A nanobody against the outer membrane lipoprotein Rz1

The starting design was a 122-residue nanobody set against a helical stretch and a neighbouring loop of Rz1, an outer membrane lipoprotein from Marfavirus. All structures and binding effects described here came from computation, not measurement.

Target sequence: MKRMISAVCLSLALVGCSQALPEVKPAPRVDATWPDPIKEYQAEWQVHEIDGQKWVGMPFTEFQDFRIWTNDILRYVQQSNNVICYYRAPLKEQKCQ

Starting nanobody: QVQLQESGGGLVQAGGSLRLSCAVSGSSSTVYIMDWYRQAPGKQRELVASLFIGYFTLYADSVKGRFTITRDNAKNTVYLQMNSLKPEDTAVYYCHALTSSKDSVRDYYDYWGQGTQVTVSS

Predicted complex (target, then binder):
Amino acid sequence: MKRMISAVCLSLALVGCSQALPEVKPAPRVDATWPDPIKEYQAEWQVHEIDGQKWVGMPFTEFQDFRIWTNDILRYVQQSNNVICYYRAPLKEQKCQ
Amino acid sequence: QVQLQESGGGLVQAGGSLRLSCAVSGSSSTVYIMDWYRQAPGKQRELVASLFIGYFTLYADSVKGRFTITRDNAKNTVYLQMNSLKPEDTAVYYCHALTSSKDSVRDYYDYWGQGTQVTVSS
């Protein structure tokens, strides 16, 4: 029936935006620092064929550098987990124990 | 100062078993690669077993299938389980810890234990 556009009560959606109460802000926390970056490393892989099968490897002295680099990755992961647990401490999760 | 304390060596009959332990003290935050080496009389020190990144193991061919390296991170202790021992396993066994310096993987520190004697009688 009528063009009673007054039925645009739907246009009252602006109520939701203006009703946000100021939230109590938590106290600023002291931010954890980043773990030291993973040390640089470049592997010098060699490919050899032995008995018709391809092998990938390196001399033992170069493998020592590779081993040390993998240990630094583990260090970074462990320290990163400590940072995660610092920020998640209020949750009291078993994995941070 | 990092210290390595080995234990568990001794005299055992061929075919027997021993478990060596190596406790690392002097740093609570440093992650080490942990190795076992041995030195038989008149021979050079040789790598026996290594554990790195927590899960990767490396064994000398002469001990594969008989020796097992493991780590207890809570105790900061590494073990060498030695089964089916042979007279040729007679040696001083050394614990070895390896870490990088702060600046480079190529500028690294290593530490050695004093060694523990393993003697396998025939």

Residues are numbered sequentially along each chain, without an antibody numbering scheme. The binder's CDR1 and CDR2 lay along the target helix from F63 to L74, with binder D35 forming a salt bridge to target R67 and framework residue L47 resting on target F60. CDR3 covered the target's D65, I68 and W69 and reached K39 in its loop. Each design was made from the current lead, and all changes were to the binder.

The first design combined I53->L and Y108->D. I53 had rested on target T70, and Y108 on target I68. Predicted binding was about equivalent, so the start remained the lead. L53 kept the T70 contact, whereas D108 found no stable partner and binder V105 lost target K39 and W69, apparently at little net cost.

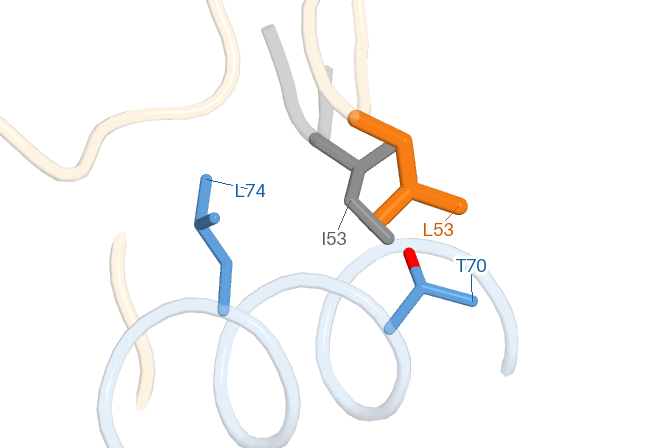
I53->L beside target T70 and L74, with the old side chain gray, the new one orange and target residues blue. In every panel, a dashed line is a polar contact in that particular model; the text counts only contacts that most of the models share.

Next came I33->P, I53->G and L58->F. I33 had lain against target R67, I68 and N71, I53 against T70, and L58 against F63. Modelled affinity was far higher, and this design became the current lead. P33 and F58 kept their predecessors' partners. The backbones of G53 and binder Y32 hydrogen-bonded to target N71, replacing a bond from binder V31, while binder F52 reached T70. Glycine may have let the loop approach the helix, with proline stiffening CDR1, but no change was tested alone.

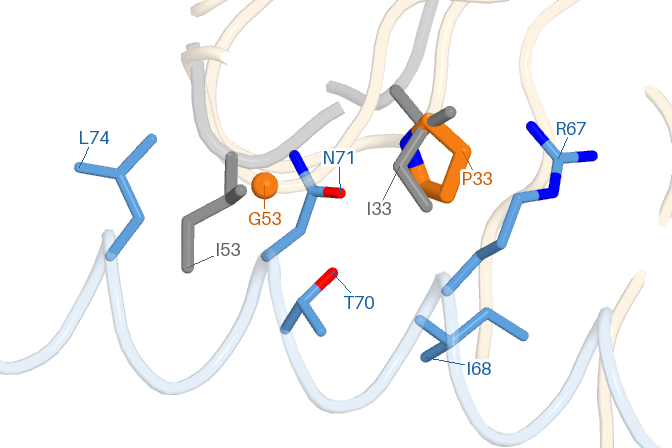
I33->P and I53->G with target R67, I68, T70, N71 and L74.

F52->E was paired with D103->N. F52 had covered target F63, R67 and T70, while D103 only grazed target K39. The variant was predicted to bind far less tightly than the lead. E52 formed a salt bridge with R67 and a hydrogen bond with N71, but both it and binder F58 lost F63. N103 stayed peripheral. The polar bonds probably could not repay the loss of aromatic packing.

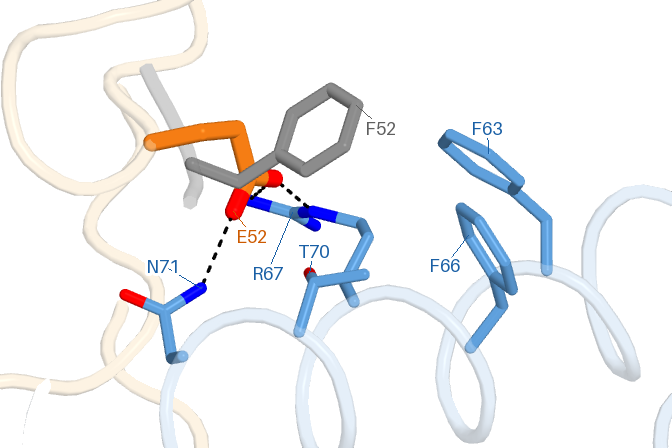
F52->E with target F63, F66, R67, T70 and N71.

Another design carried G54->A and F58->R. G54 had skimmed target L74, and F58 had leaned on target F63. In the prediction this was a large step backward. No reliable pose emerged, so contacts could not explain the result.

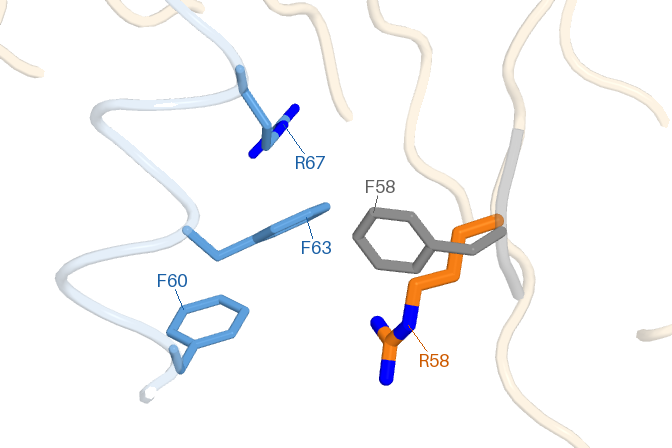
F58->R with target F60, F63 and R67.

In CDR3, K102->R and R106->Y altered residues that had made salt bridges to target D36 and D65, respectively. The changes were expected to raise affinity, and both passed into the new lead. R102 preserved the D36 bridge. Y106 packed against target Y41 and D65 and hydrogen-bonded to the backbone of Q42, while binder V105 also reached Y41. Tyrosine plausibly suited this spot by offering both a broad ring and a hydroxyl.

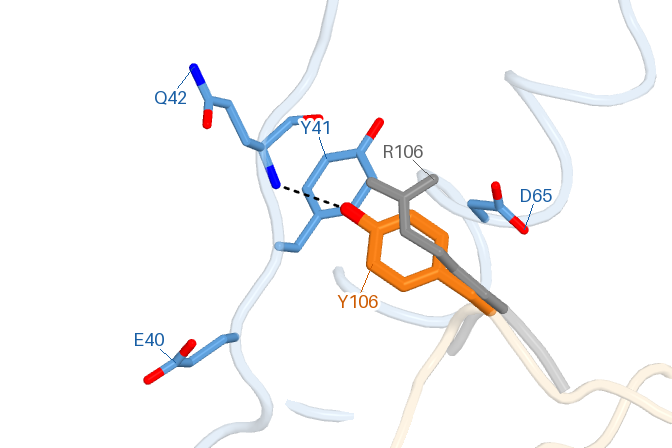
R106->Y with target E40, Y41, Q42 and D65.

F52->I, S101->A and D103->T were then tried together. F52 had spanned target F63, R67 and T70, and the other two had only brushed K39. Computed binding was far worse than the lead's. I52 missed T70, binder F58 lost F63, and the Y32 and G53 backbone bonds to target N71 disappeared. With A101 and T103 still marginal, the likeliest explanation was that a branched side chain could not replace the flat ring.

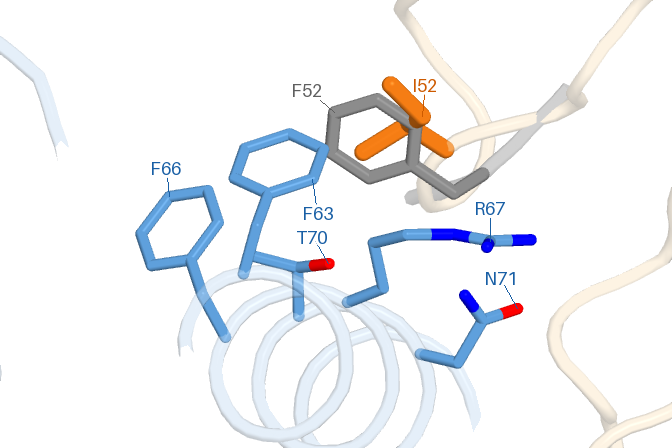
F52->I with target F63, F66, R67, T70 and N71.

The following design made F52->M, F58->L and V105->L. Both phenylalanines had touched target F63, with F52 also on R67 and T70, and V105 had sat among K39, Y41, I68 and W69. Its affinity appeared far lower in the model. M52 lost T70 and L58 had no lasting contact, although L105 kept every partner and added D65. This suggested that hydrophobicity alone was insufficient around F63.

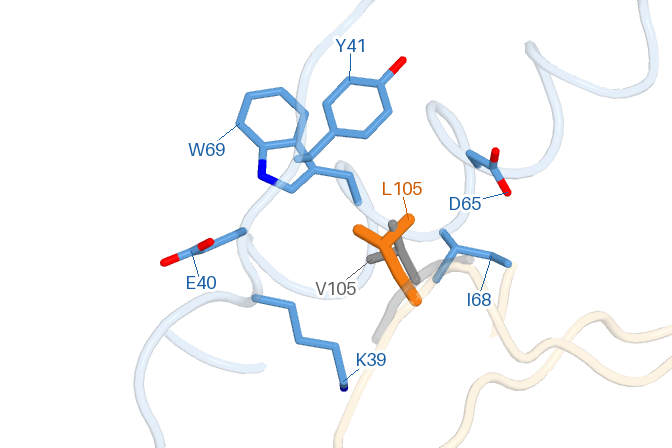
V105->L with target K39, E40, Y41, D65, I68 and W69.

V31->L, D35->E and R102->E formed the next set. V31 had grazed target N71, while D35 and R102 had paired with target R67 and D36. The design was predicted to bind much less tightly. L31 gained a backbone bond to N71 and contact with L74, and E35 retained its bridge, but E102 lost D36. Placing an acid near an acid was the probable liability, though the longer E35 may also have fitted poorly.

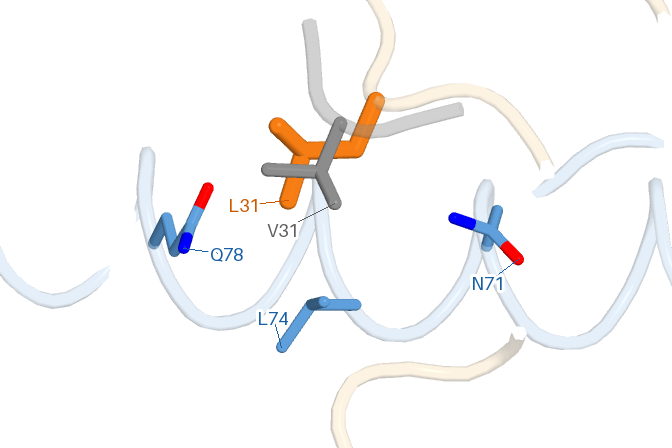
V31->L with target N71, L74 and Q78.

F58->I was joined by Y106->R. F58 had met target F63, and Y106 had engaged Y41, Q42 and D65. By computation, the pair was a step backward. I58 still touched F63, and R106 restored the D65 salt bridge but gave up Y41 and Q42. That was consistent with tyrosine being more useful here than charge, although I58 could have shared the cost.

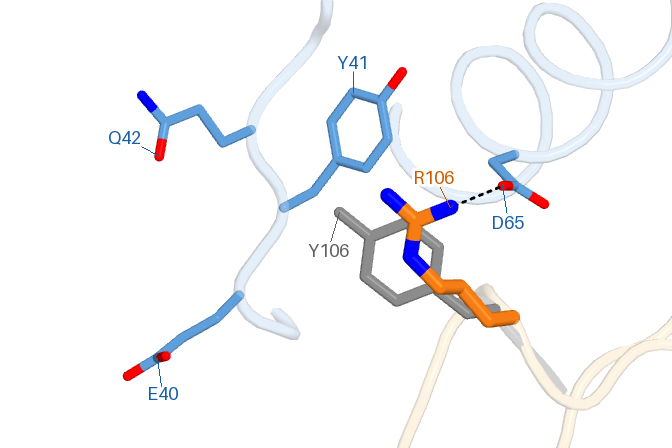
Y106->R with target E40, Y41, Q42 and D65.

T30->N and F58->R changed one residue without a regular partner and another resting on target F63. They were expected to lower affinity. N30 hydrogen-bonded to target Q78, bonded to N71 through its backbone and touched L74. However, R58 made no persistent contact and binder L47 left target F60. The gains at the edge apparently did not cover the loss at the aromatic patch.

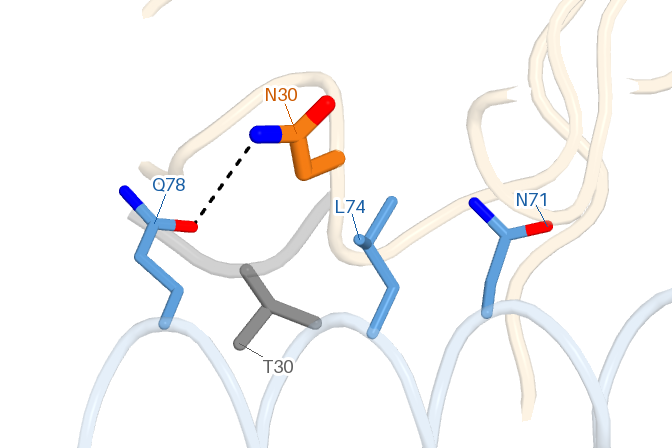
T30->N with target N71, L74 and Q78, the old binder laid onto the new pose.

Next were G53->T and L98->A. G53 had bonded through its backbone to target N71, and L98 had packed against Q64 and I68. The predicted result was far worse. T53 added hydrogen bonds to T70 and N71 and contact with L74, but A98 scarcely reached I68, which binder S100 also lost. Uncovering I68 may have outweighed the new bonds, or threonine may have strained a backbone suited to glycine.

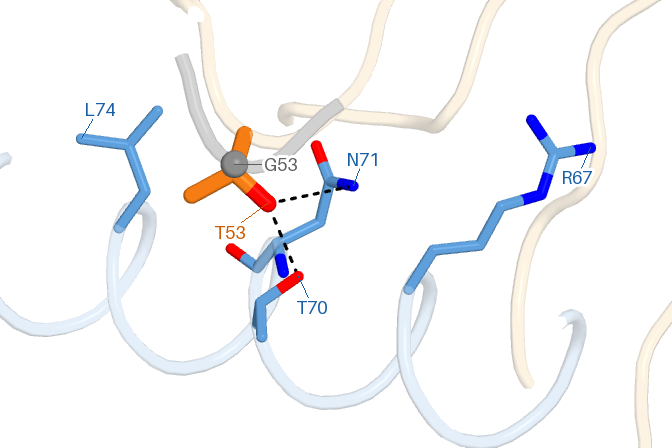
G53->T with target R67, T70, N71 and L74.

V105->Y and Y106->L changed neighbours that had together engaged target K39, Y41, Q42, D65, I68 and W69. Modelled affinity was lower than the lead's. Both new residues merely brushed D65. Tyrosine was perhaps too bulky for the valine's niche, and leucine lacked a hydroxyl for Q42.

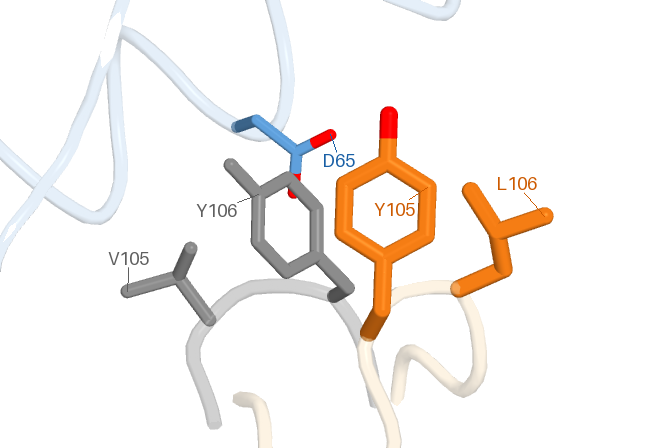
V105->Y and Y106->L with target D65, the old binder laid onto the new pose.

A further design held T30->Y, L98->Y and R102->P. T30 had lacked a stable contact, L98 had touched target Q64 and I68, and R102 had paired with D36. It was computed to bind far less tightly. The pose moved, Y98 kept only I68, and neither Y30 nor P102 held the target. Binder S100 and V105 also lost contacts, suggesting that the added bulk or the proline had displaced CDR3.

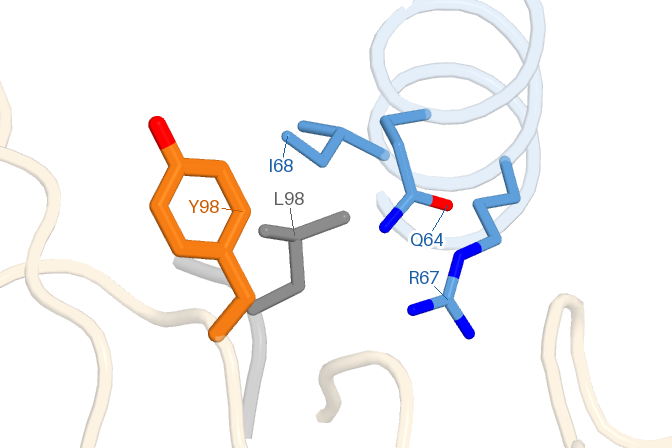
L98->Y with target Q64, R67 and I68.

D35->K and S50->Y both lay near target R67, with which D35 had formed a salt bridge and S50 only a faint contact. The model indicated a large setback and gave no dependable pose. Charge repulsion and crowding around R67 were plausible causes, but there were no contacts to confirm either.

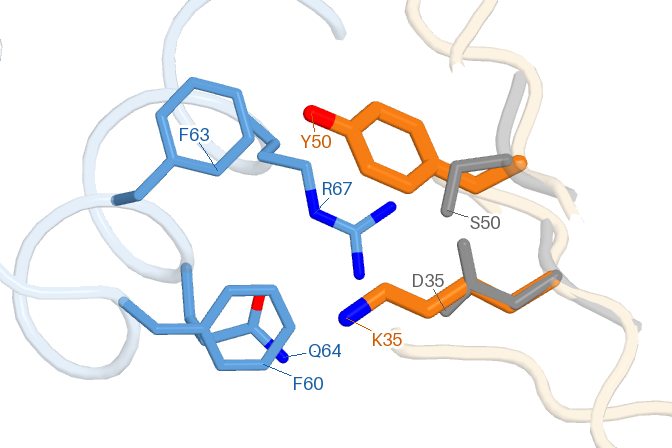
S50->Y and D35->K with target F60, F63, Q64 and R67, the variant laid onto the earlier design's pose.

F52->G, G54->L and R102->W followed. F52 had covered target F63, R67 and T70, G54 had skimmed L74, and R102 had bridged to D36. These changes were expected to lower affinity sharply. L54 reached T70, but G52 held nothing, W102 lost D36, and the Y32 and G53 bonds to target N71 vanished. The design had probably surrendered two anchors at once.

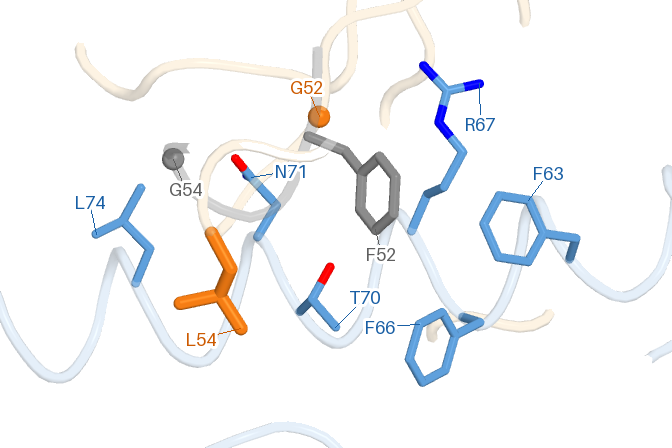
F52->G and G54->L with target F63, F66, R67, T70, N71 and L74.

V31->S was combined with Y108->K. V31 had lightly touched target N71, and Y108 had lain against Q64 and I68. Predicted binding was better, and this design became the current lead. S31 remained marginal, while K108 kept both packing partners and added a salt bridge to target D65. Binder F58 also gained target F60 and R67. Lysine probably helped by laying its hydrocarbon stem on the helix and offering its charge to the acid that Y106 could not neutralize.

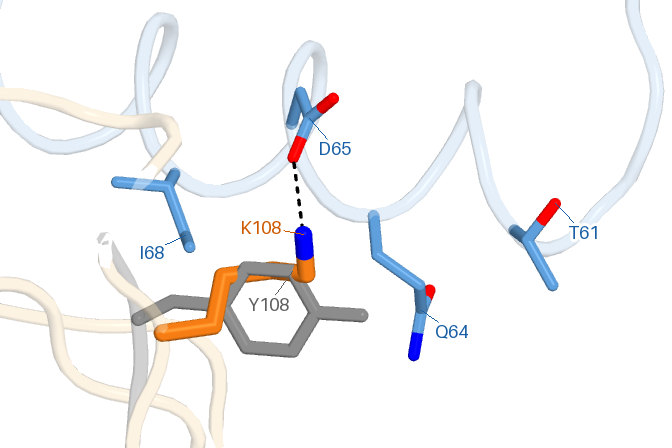
Y108->K with target T61, Q64, D65 and I68.

F52->E was then paired with T99->F. F52 had packed on target F63, R67 and T70, and T99 had grazed I68. Computed affinity was lower than the lead's. F99 stayed marginal, and E52 bridged to R67 but abandoned F63 and T70. Backbone bonds from binder T30 and G53 to target N71 were lost too, suggesting again that the ring helped seat the surrounding loops.

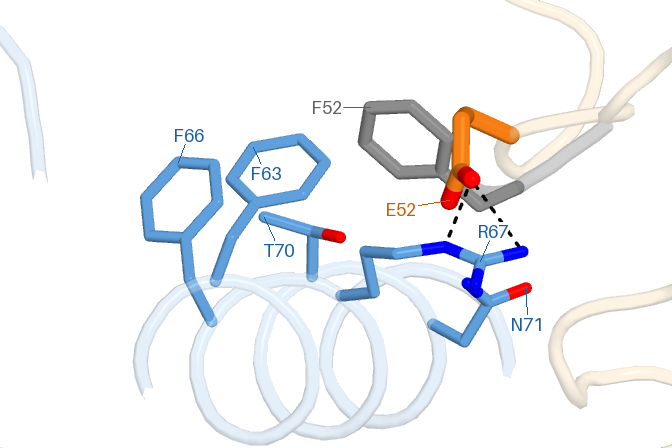
F52->E with target F63, F66, R67, T70 and N71.

The best design overall carried V31->S, I33->P, I53->G, L58->F, K102->R, R106->Y and Y108->K. It was predicted to bind far better than the start, with moderate confidence in the modelled interface.

Final nanobody: QVQLQESGGGLVQAGGSLRLSCAVSGSSSTSYPMDWYRQAPGKQRELVASLFGGYFTFYADSVKGRFTITRDNAKNTVYLQMNSLKPEDTAVYYCHALTSSRDSVYDKYDYWGQGTQVTVSS

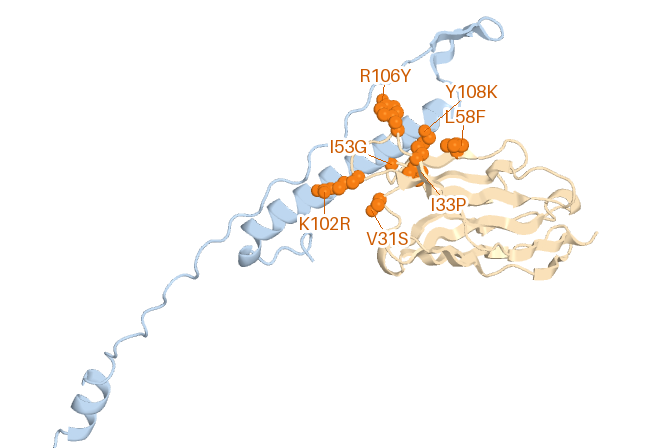
The final complex, with the target pale blue, the binder pale orange and side chains that differ from the start as orange spheres.

Although changes were always tested in groups, the predictions favored a consistent arrangement. Along the helix, they favored phenylalanines at binder positions 52 and 58 over target F63, aspartate at 35 opposite R67, and proline at 33 with glycine at 53, where the binder's backbone bonded to N71. In CDR3, they favored leucine at 98 on target I68, a compact hydrophobic residue at 105, tyrosine at 106 against Y41 and Q42, and positive side chains at 102 and 108 for target D36 and D65. They disfavored designs that removed either phenylalanine, reversed the charge at 35 or 102, enlarged G54, or traded central packing for extra polar bonds.